# Editing a helical minibinder against the resolvase RusA

The surface this binder covers is mostly one flank of a helix in RusA, a prophage-encoded Holliday junction resolvase from Betaproteobacteria. Leucine, isoleucine and tyrosine form a hydrophobic patch there, with polar side chains at either end and a short stretch of strand and loop alongside.

Target sequence: MTEIAFTIPGTPIAKGRPRFARRGNYVTAYTPKKTANYESLVRIYASQAMQGVSVIDGAVSVSICLYVAPPASWPKKKRLSALNGEIYPTSRPDAENIAKAINDACNALVWADDSQIVDQFVSKRYSESARAVVQVRAL

Starting binder, 64 residues: GEEEEEEEEDEEELEEEQYQLQVILAALHELLREMEASGDPRMVRLVKRFIKQFEKELEEVRAQ

Modelled complex:
């Protein structure tokens, strides 16, 4: 049974979000270039995890745990509450849009096509260390 | 005013982006060391290419 895991460093980046930014011109810093860079980063770590493993050709279960840093502008007590799991990250980007970027990056690398994903679990939490932890299990 | 607030938010966003690129680059350099010790030469070249790409991105952020 194939089971792989990898961790993508840095703040998770959502697939294309220019229209919802109140700072539209500046939030176009989430331009295709930023998304493309993040997907490249995902592919690097996924490739390392897939060394010696054949592309999965059956059903898969995918679990993605997203970790985002609390805003630096928050008061110290609020930041500590976030890090203690007492505050959840409910602002954009949406967890499902980040998961789409990760899933797209894994196409033809971890699995042939994302239609193979029959279980998708995504969570988003605050952490000191921004990252995305991905686990893939062949069913 | 409003112009100062927008410039402040832009500077915070740029500083956050710069920090994240530095975190990514540090992680990629660690990965490179591991792969050079025991890895696939093609993966070493790929990781080096992306390190250069992210270094260029960091320079672009710093120039803003």
């Amino acid at each position: 049974m194939t089971e792989i895991a990898f961790t993508i460093p840095g703040t998770p980046i959502a697939k294309g979000r220019p229209r919802f930014a109140r700072r539209g011109n500046y939030v176009t810093a989430y331009t295709p270039k930023k998304t493309a860079n993040y997907e490249s980063l995902v592919r690097i770590y996924a490739s390392q995890a897939m060394q010696g493993v054949s592309v999965i050709d059956g059903a898969v279960s995918v679990s993605i745990c997203l970790y985002v840093a609390p805003p630096a502008s928050w008061p110290k007590k609020k930041r500590l509450s976030a890090l203690n799991g007492e505050i959840y990250p409910t602002s954009r980007p949406d967890a499902e849009n980040i998961a789409k970027a990760i899933n797209d990056a894994c196409n033809a690398l971890v699995w042939a096509d994302d239609s193979q994903i029959v279980d998708q679990f995504v969570s988003k939490r605050y952490s000191e260390s921004a990252r995305a932890v991905v686990q893939v299990r062949a069913l | 005013g409003e112009e100062e607030e927008e410039e402040e938010e832009d500077e915070e966003e740029l500083e956050e982006e710069q920090y994240q690129l530095q975190v990514i680059l540090a992680a990629l350099h660690e990965l490179l060391r591991e792969m050079e010790a025991s890895g696939d030469p093609r993966m070493v070249r790929l990781v080096k290419r992306f390190i250069k790409q992210f270094e260029k991105e960091l320079e672009e952020v710093r120039a803003q």

The binder's first helix runs past target Thr11 and Pro9 and lays Ile24, Leu28 and Leu31 along target Leu41, Ile44, Tyr45 and Gln48. Its second helix follows the target helix from Ser47 back to Asn37 and Lys33. All structures and effects on binding described here are computed, not measured. Each trial edits the best design so far and is compared with it.

## Trial 1: L31I

With L31I, the modelled interface deteriorates sharply. Leu31, in the binder's first helix, rests against target Tyr45 and Gln48, whereas the isoleucine variant cannot be placed reliably on the target. The two side chains are the same size, so shape is the likely issue: isoleucine branches closer to the backbone. Leucine stays.

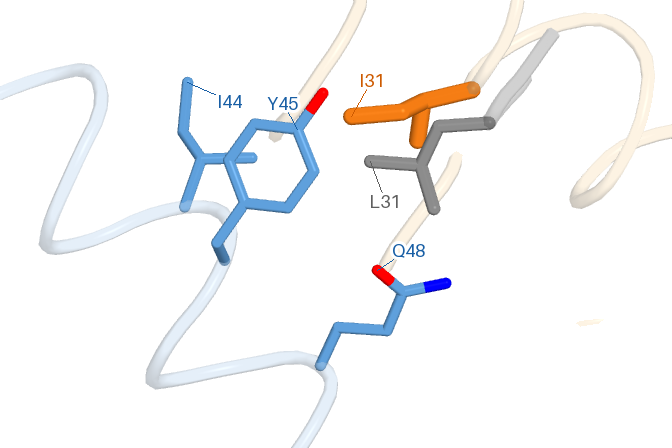
L31I beside target Ile44, Tyr45 and Gln48, with the old side chain gray, the new one orange and the target's residues blue. In every panel, a dashed line is a polar contact in that particular model; a bond that most other predictions lack is treated as absent in the text.

## Trial 2: L28W

L28W is predicted to be severely damaging and is dropped. Binder Leu28 sits a turn earlier on the same helix, among target Leu41, Ile44 and Tyr45. No trustworthy arrangement of the complex emerges with tryptophan, plausibly because its rigid double ring is too big for this spot.

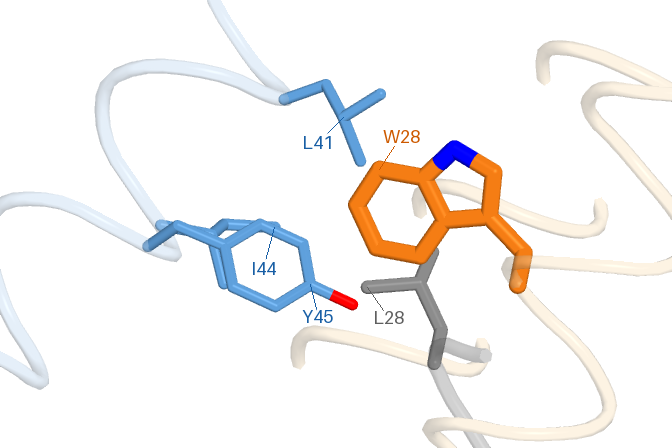
L28W with target Leu41, Ile44 and Tyr45.

## Trial 3: E34K/F54Y

The pair E34K/F54Y underperforms in silico and is not kept. In the binder's first helix, Glu34 grazes target Gln48, while lysine finds no stable partner. In the second, Phe54 lies against target Asn37, while tyrosine only brushes Thr35, Ala36, Asn37 and Leu41. Either the charge reversal or the looser seating of the ring could be responsible.

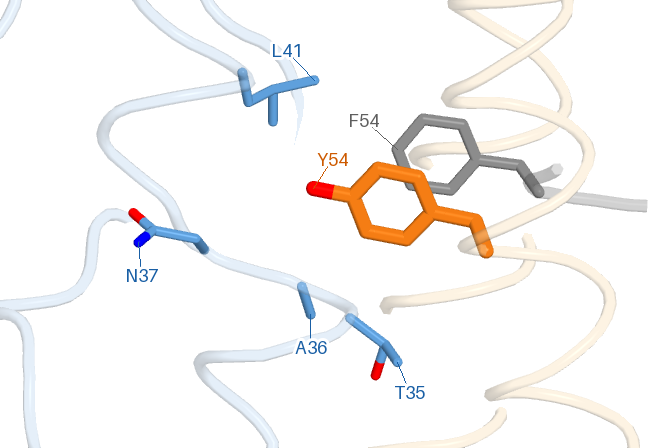
F54Y with target Thr35, Ala36, Asn37 and Leu41.

## Trial 4: F54W

F54W comes out behind in the prediction. Tryptophan leans on target Asn37 as phenylalanine does, but the binder moves: its Leu28 leaves target Ile44, its Leu46 arrives there, and its Phe50 reaches target Leu41. The larger ring seems to be accommodated only by reseating the helices, and the starting design stands.

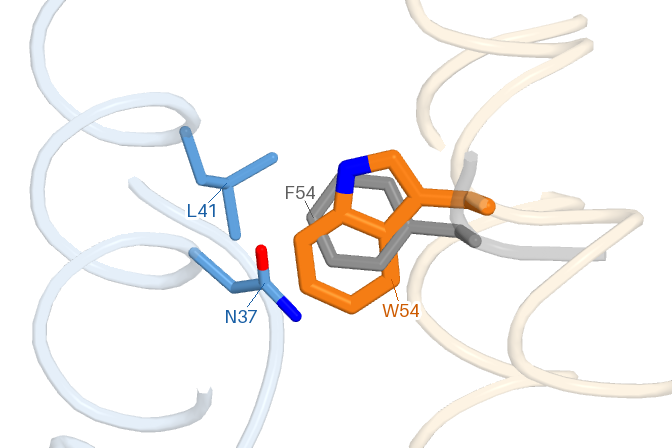
F54W near target Asn37 and Leu41.

## Trial 5: E13D/I24V

Under E13D/I24V the modelled interface deteriorates, so neither first-helix edit is retained. Binder residue 13 has no lasting contact as either acid. Binder Val24 still meets target Leu41, as isoleucine does, although the binder sits differently. These contacts neither explain the loss nor assign it to one edit.

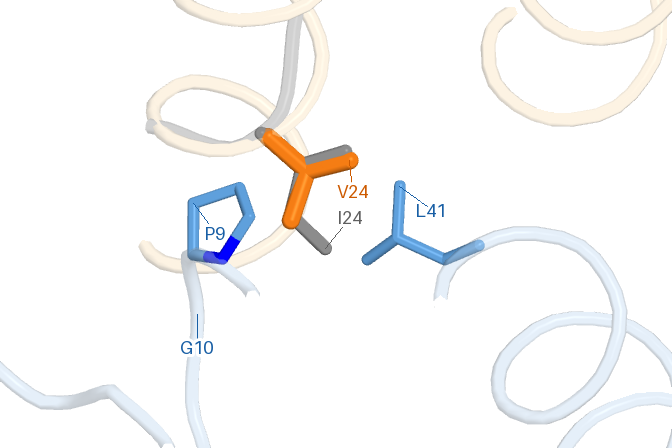
I24V with target Pro9, Gly10 and Leu41.

## Trial 6: E12A/F54Y

E12A/F54Y underperforms the starting design in silico and is discarded. Binder residue 12 has no settled target partner before or after. Tyrosine at 54 again replaces packing on target Asn37 with glancing contacts, here to Asn37 and Leu41. Binder Ile24 gains target Gly10, and binder Leu46 takes over target Ile44 from Leu28. Two unfavorable pairs now share F54Y, which makes it suspect without isolating it.

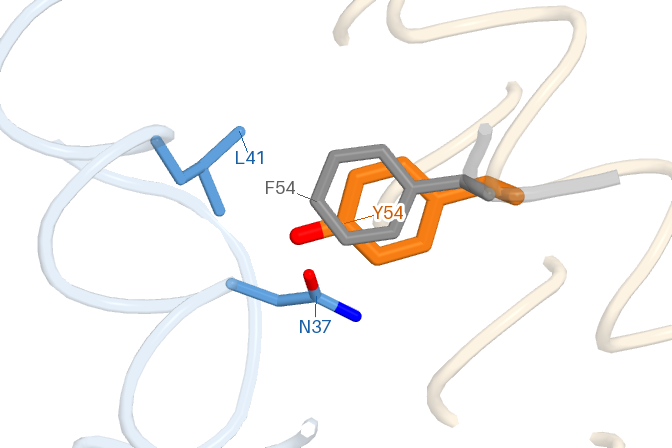
F54Y near target Asn37 and Leu41.

## Trial 7: L31A

L31A falls far behind in the prediction, and leucine is retained. The variant has no dependable placement on the target. A methyl group presumably cannot span the distance to target Tyr45 and Gln48. Taken with L31I, this suggests that the position needs both leucine's reach and its shape.

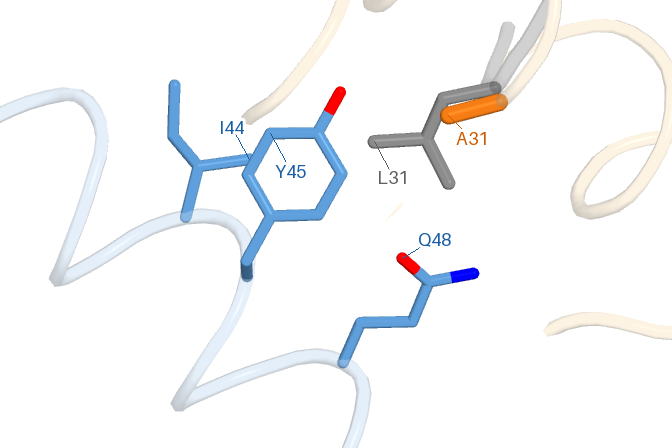
L31A with target Ile44, Tyr45 and Gln48.

## Trial 8: I24L

I24L is predicted to be highly damaging and is rejected. Binder Ile24 sits against target Leu41, but with leucine the complex is too uncertain to read contacts from. Moving the branch outward may put bulk where the target has no room for it.

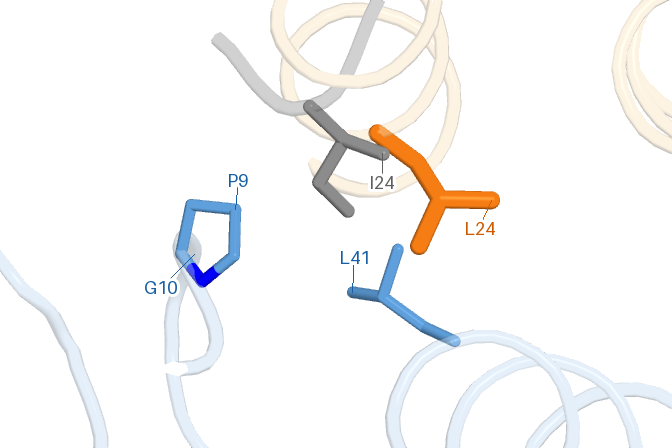
I24L with target Pro9, Gly10 and Leu41.

## Trial 9: Q20E/E60H

Together, Q20E/E60H come out behind in the prediction and are left out. Gln20, in the binder's first helix, packs against target Thr11 and hydrogen-bonds to its side chain and backbone. Glutamate keeps only the side-chain bond, perhaps because it lacks the amide's hydrogen donor. On the second helix, histidine forfeits Glu60's salt bridge to target Lys33. Either loss could matter.

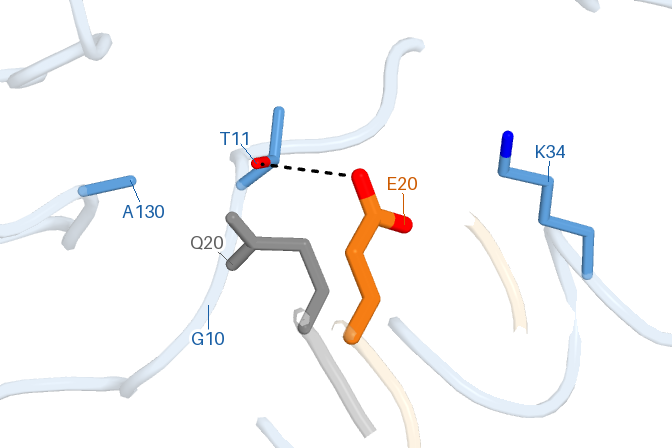
Q20E with target Gly10, Thr11, Lys34 and Ala130.

## Trial 10: F54A

F54A is predicted to be tolerated, with no real gain, so the starting design remains the best so far. Alanine gives up the contact with target Asn37. The binder resettles, bringing its Ile24 to target Gly10 and its Phe50 to target Leu41, while its Leu28 loses target Ile44. The ring at 54 appears dispensable.

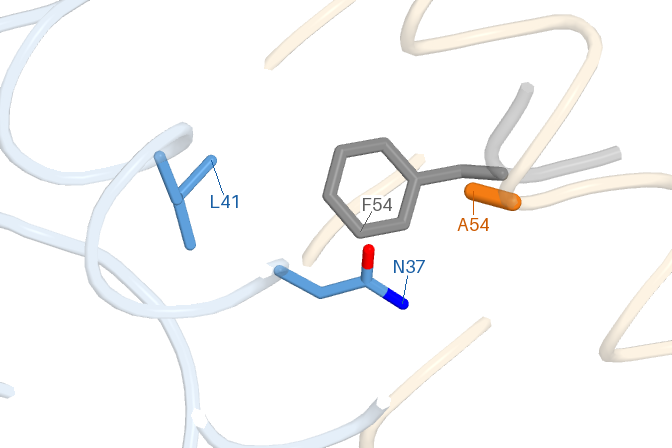
F54A near target Asn37 and Leu41.

## Trial 11: L28I/F54Q

With L28I/F54Q the modelled interface improves, and both edits are carried forward. Binder Ile28 holds target Ile44 but lets go of Leu41 and Tyr45, and binder Gln54 only skims target Asn37. The gains lie elsewhere: binder Ile24, Leu46 and Phe50 pick up target Gly10, Ile44 and Leu41, respectively. A flexible amide may suit the polar surroundings of Asn37 better than a ring, though this trial alone cannot divide the credit.

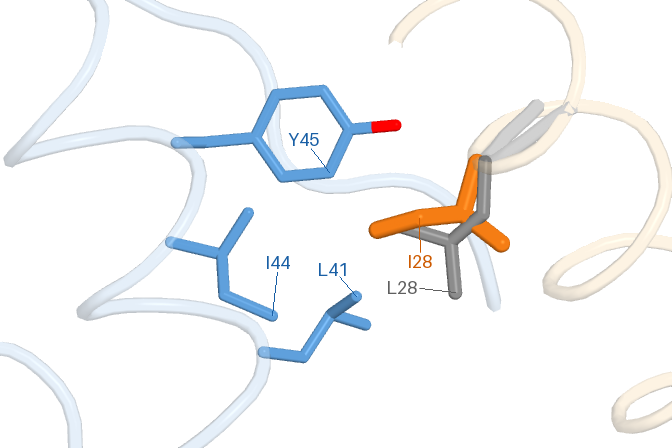
L28I with target Leu41, Ile44 and Tyr45.

## Trial 12: Q54Y

Q54Y underperforms the new best design by a wide margin in silico, so glutamine stays. Tyrosine engages target Asn37 more closely, packing against it and hydrogen-bonding to its backbone. Meanwhile binder Ile24 loses target Gly10, and binder Leu46 loses target Ile44. The local grip seems to come at the expense of the wider fit.

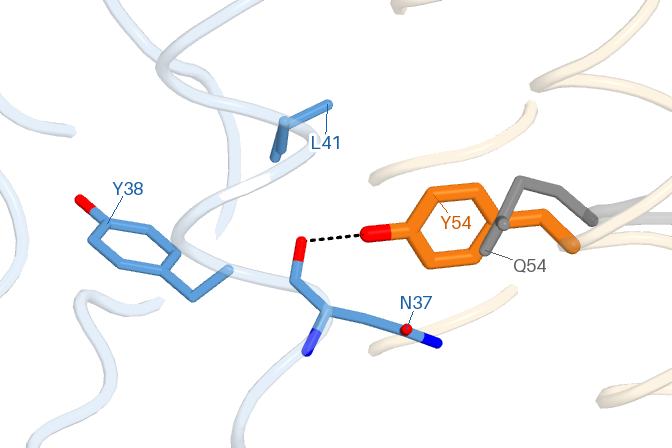
Q54Y with target Asn37, Tyr38 and Leu41.

## Trial 13: E16Q

E16Q comes out about level in the prediction and is not adopted. Glu16, in the binder's first helix, just reaches target Thr11, and glutamine makes no persistent contact. The binder shifts, but the charge at this peripheral position appears to count for little.

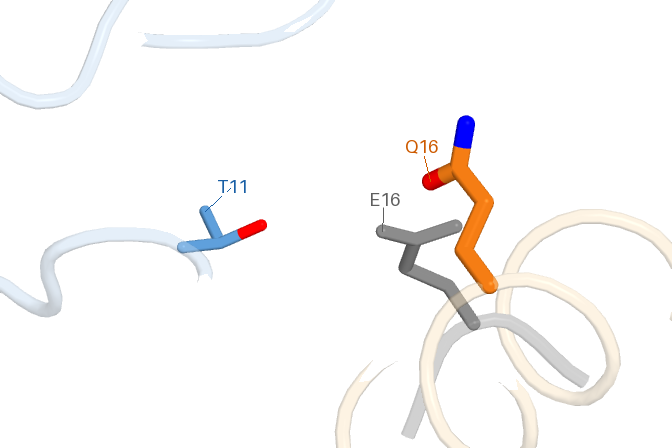
E16Q near target Thr11.

## Trial 14: Q53G/Q54Y

The modelled interface deteriorates greatly with Q53G/Q54Y, and both edits are dropped. Binder Gln53 hydrogen-bonds to target Asn37, whereas glycine merely grazes Thr35 and Ala36. The tyrosine bonds to the backbone of target Ala36 and Asn37 and presses on Ala36 and Leu41. The binder moves, its Ile28 trading target Ile44 for Leu41. Glycine may also weaken the helix, but Q54Y already causes a large loss by itself.

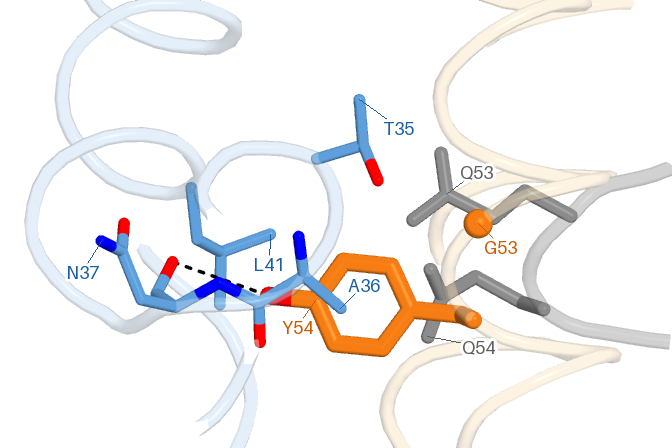
Q53G/Q54Y with target Thr35, Ala36, Asn37 and Leu41.

## Trial 15: I24V

On its own, I24V is predicted to be tolerated but brings no advantage, so isoleucine remains. Valine keeps target Leu41 and loses Gly10, while binder Glu12 gains hydrogen bonds to the backbone of target Ala72 and Ser73 and rests against Ser73. Valine shares isoleucine's beta branch, which may be why it fares better than leucine. The earlier loss with E13D/I24V could reflect either Asp13 or the different background.

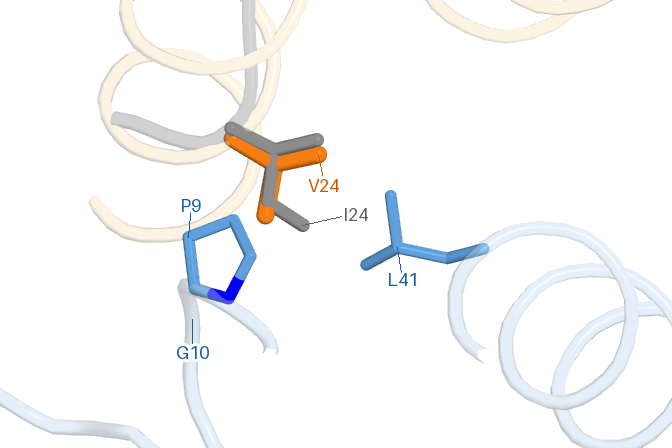
I24V beside target Pro9, Gly10 and Leu41.

## Trial 16: E5L/Q54Y

E5L/Q54Y lands far behind in the prediction and is set aside. Binder residue 5, early in the first helix, has no regular contact in either form. Tyrosine again bonds to the backbone of target Asn37, this time leaning on Leu41. Binder Ile28 moves to target Leu41 as binder Phe50 loses it, and both Ile28 and Leu46 come off target Ile44. Given its effect alone, Q54Y is the probable cause.

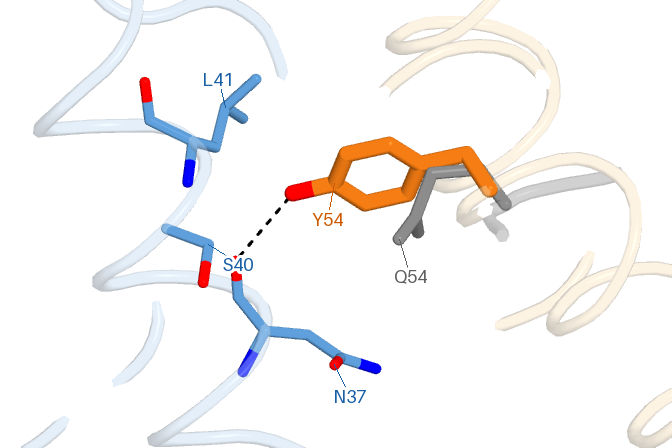
Q54Y with target Asn37, Ser40 and Leu41.

## Trial 17: E13K/L31F

E13K/L31F is predicted to be damaging and is not kept. Binder residue 13 still has no stable partner. Phenylalanine at 31 preserves leucine's contacts with target Tyr45 and Gln48 and adds Ile44, and binder Glu57 gains a hydrogen bond to target Asn37. Those contacts do not account for the decline, which could stem from the ring's bulk or the reversed charge.

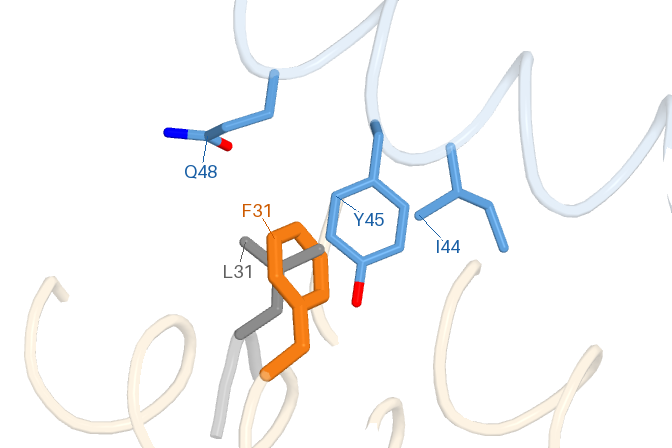
L31F with target Ile44, Tyr45 and Gln48.

## Trial 18: E60K

E60K performs much like the best design so far in silico, and glutamate is retained. In this background binder Glu60 only brushes target Lys33, and lysine has no consistent contact. A charge reversal probably costs little where the side chain can turn toward solvent.

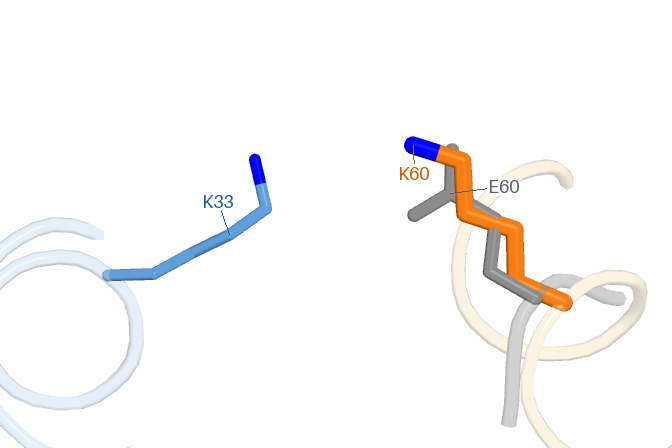
E60K near target Lys33.

## Trial 19: I28L

I28L outperforms the best design so far in silico and is kept. Where isoleucine rests on target Ile44, the restored leucine reaches Leu41 and Tyr45, and the backbone of binder Ala27 gains a hydrogen bond to target Tyr45. Leucine's more distant branch seems to fit this patch better, and leucine is also generally more comfortable in a helix.

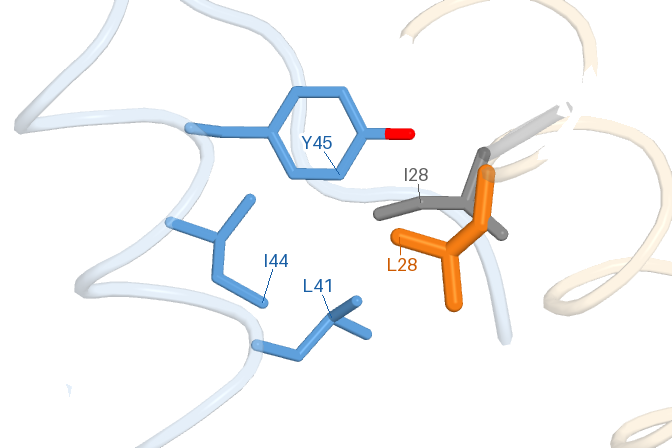
I28L with target Leu41, Ile44 and Tyr45.

## The resulting design: F54Q

Best design overall: GEEEEEEEEDEEELEEEQYQLQVILAALHELLREMEASGDPRMVRLVKRFIKQQEKELEEVRAQ

With Leu28 restored, F54Q is the only difference from the start, and the design comes out far ahead of the start in the prediction. The gain from L28I/F54Q can therefore be credited to glutamine. Yet Gln54 is not among the firm contacts of this confidently modelled interface, so its benefit is probably indirect, letting the rest of the binder settle. Binder Leu14 and Glu17 now meet target Arg23, through packing and a salt bridge respectively, and binder Met35 lies against target Gln48.

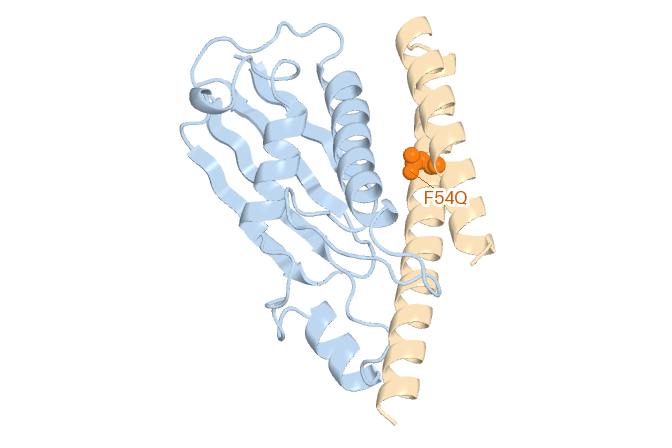
The whole final complex, with the target pale blue, the binder pale orange and the side chain changed by F54Q shown as orange spheres.

## What this target wants from a binder

The predictions favor a precisely shaped aliphatic ridge on the binder's first helix. Position 24 suits a beta-branched residue against target Leu41, with isoleucine the safer choice and valine tolerated in one background. Leucine is preferred at 28, against target Leu41 and Tyr45, and at 31, against Tyr45 and Gln48. Binder Ala27 over target Pro9, Met43 over Ser47, and Phe50 over Ser40, Leu41 and Ile44 extend the modelled packing, although no trial varies them.

Around this core, the favored design is polar. Binder Gln20 hydrogen-bonds to target Thr11 and binder Gln53 to target Asn37, though neither is tested alone. Binder Glu57 and Glu60 pair with target Lys33, with the charge at 60 looking dispensable where it is tested singly. At binder position 54, glutamine does best, and alanine merely matches phenylalanine.

The predictions disfavor tyrosine or tryptophan at 54, tryptophan at 28, alanine at 31, and exchanges between leucine and isoleucine away from the starting pattern at 24, 28 and 31. On this surface, they appear to reward side chains that let both helices sit well over those that simply add contacts of their own.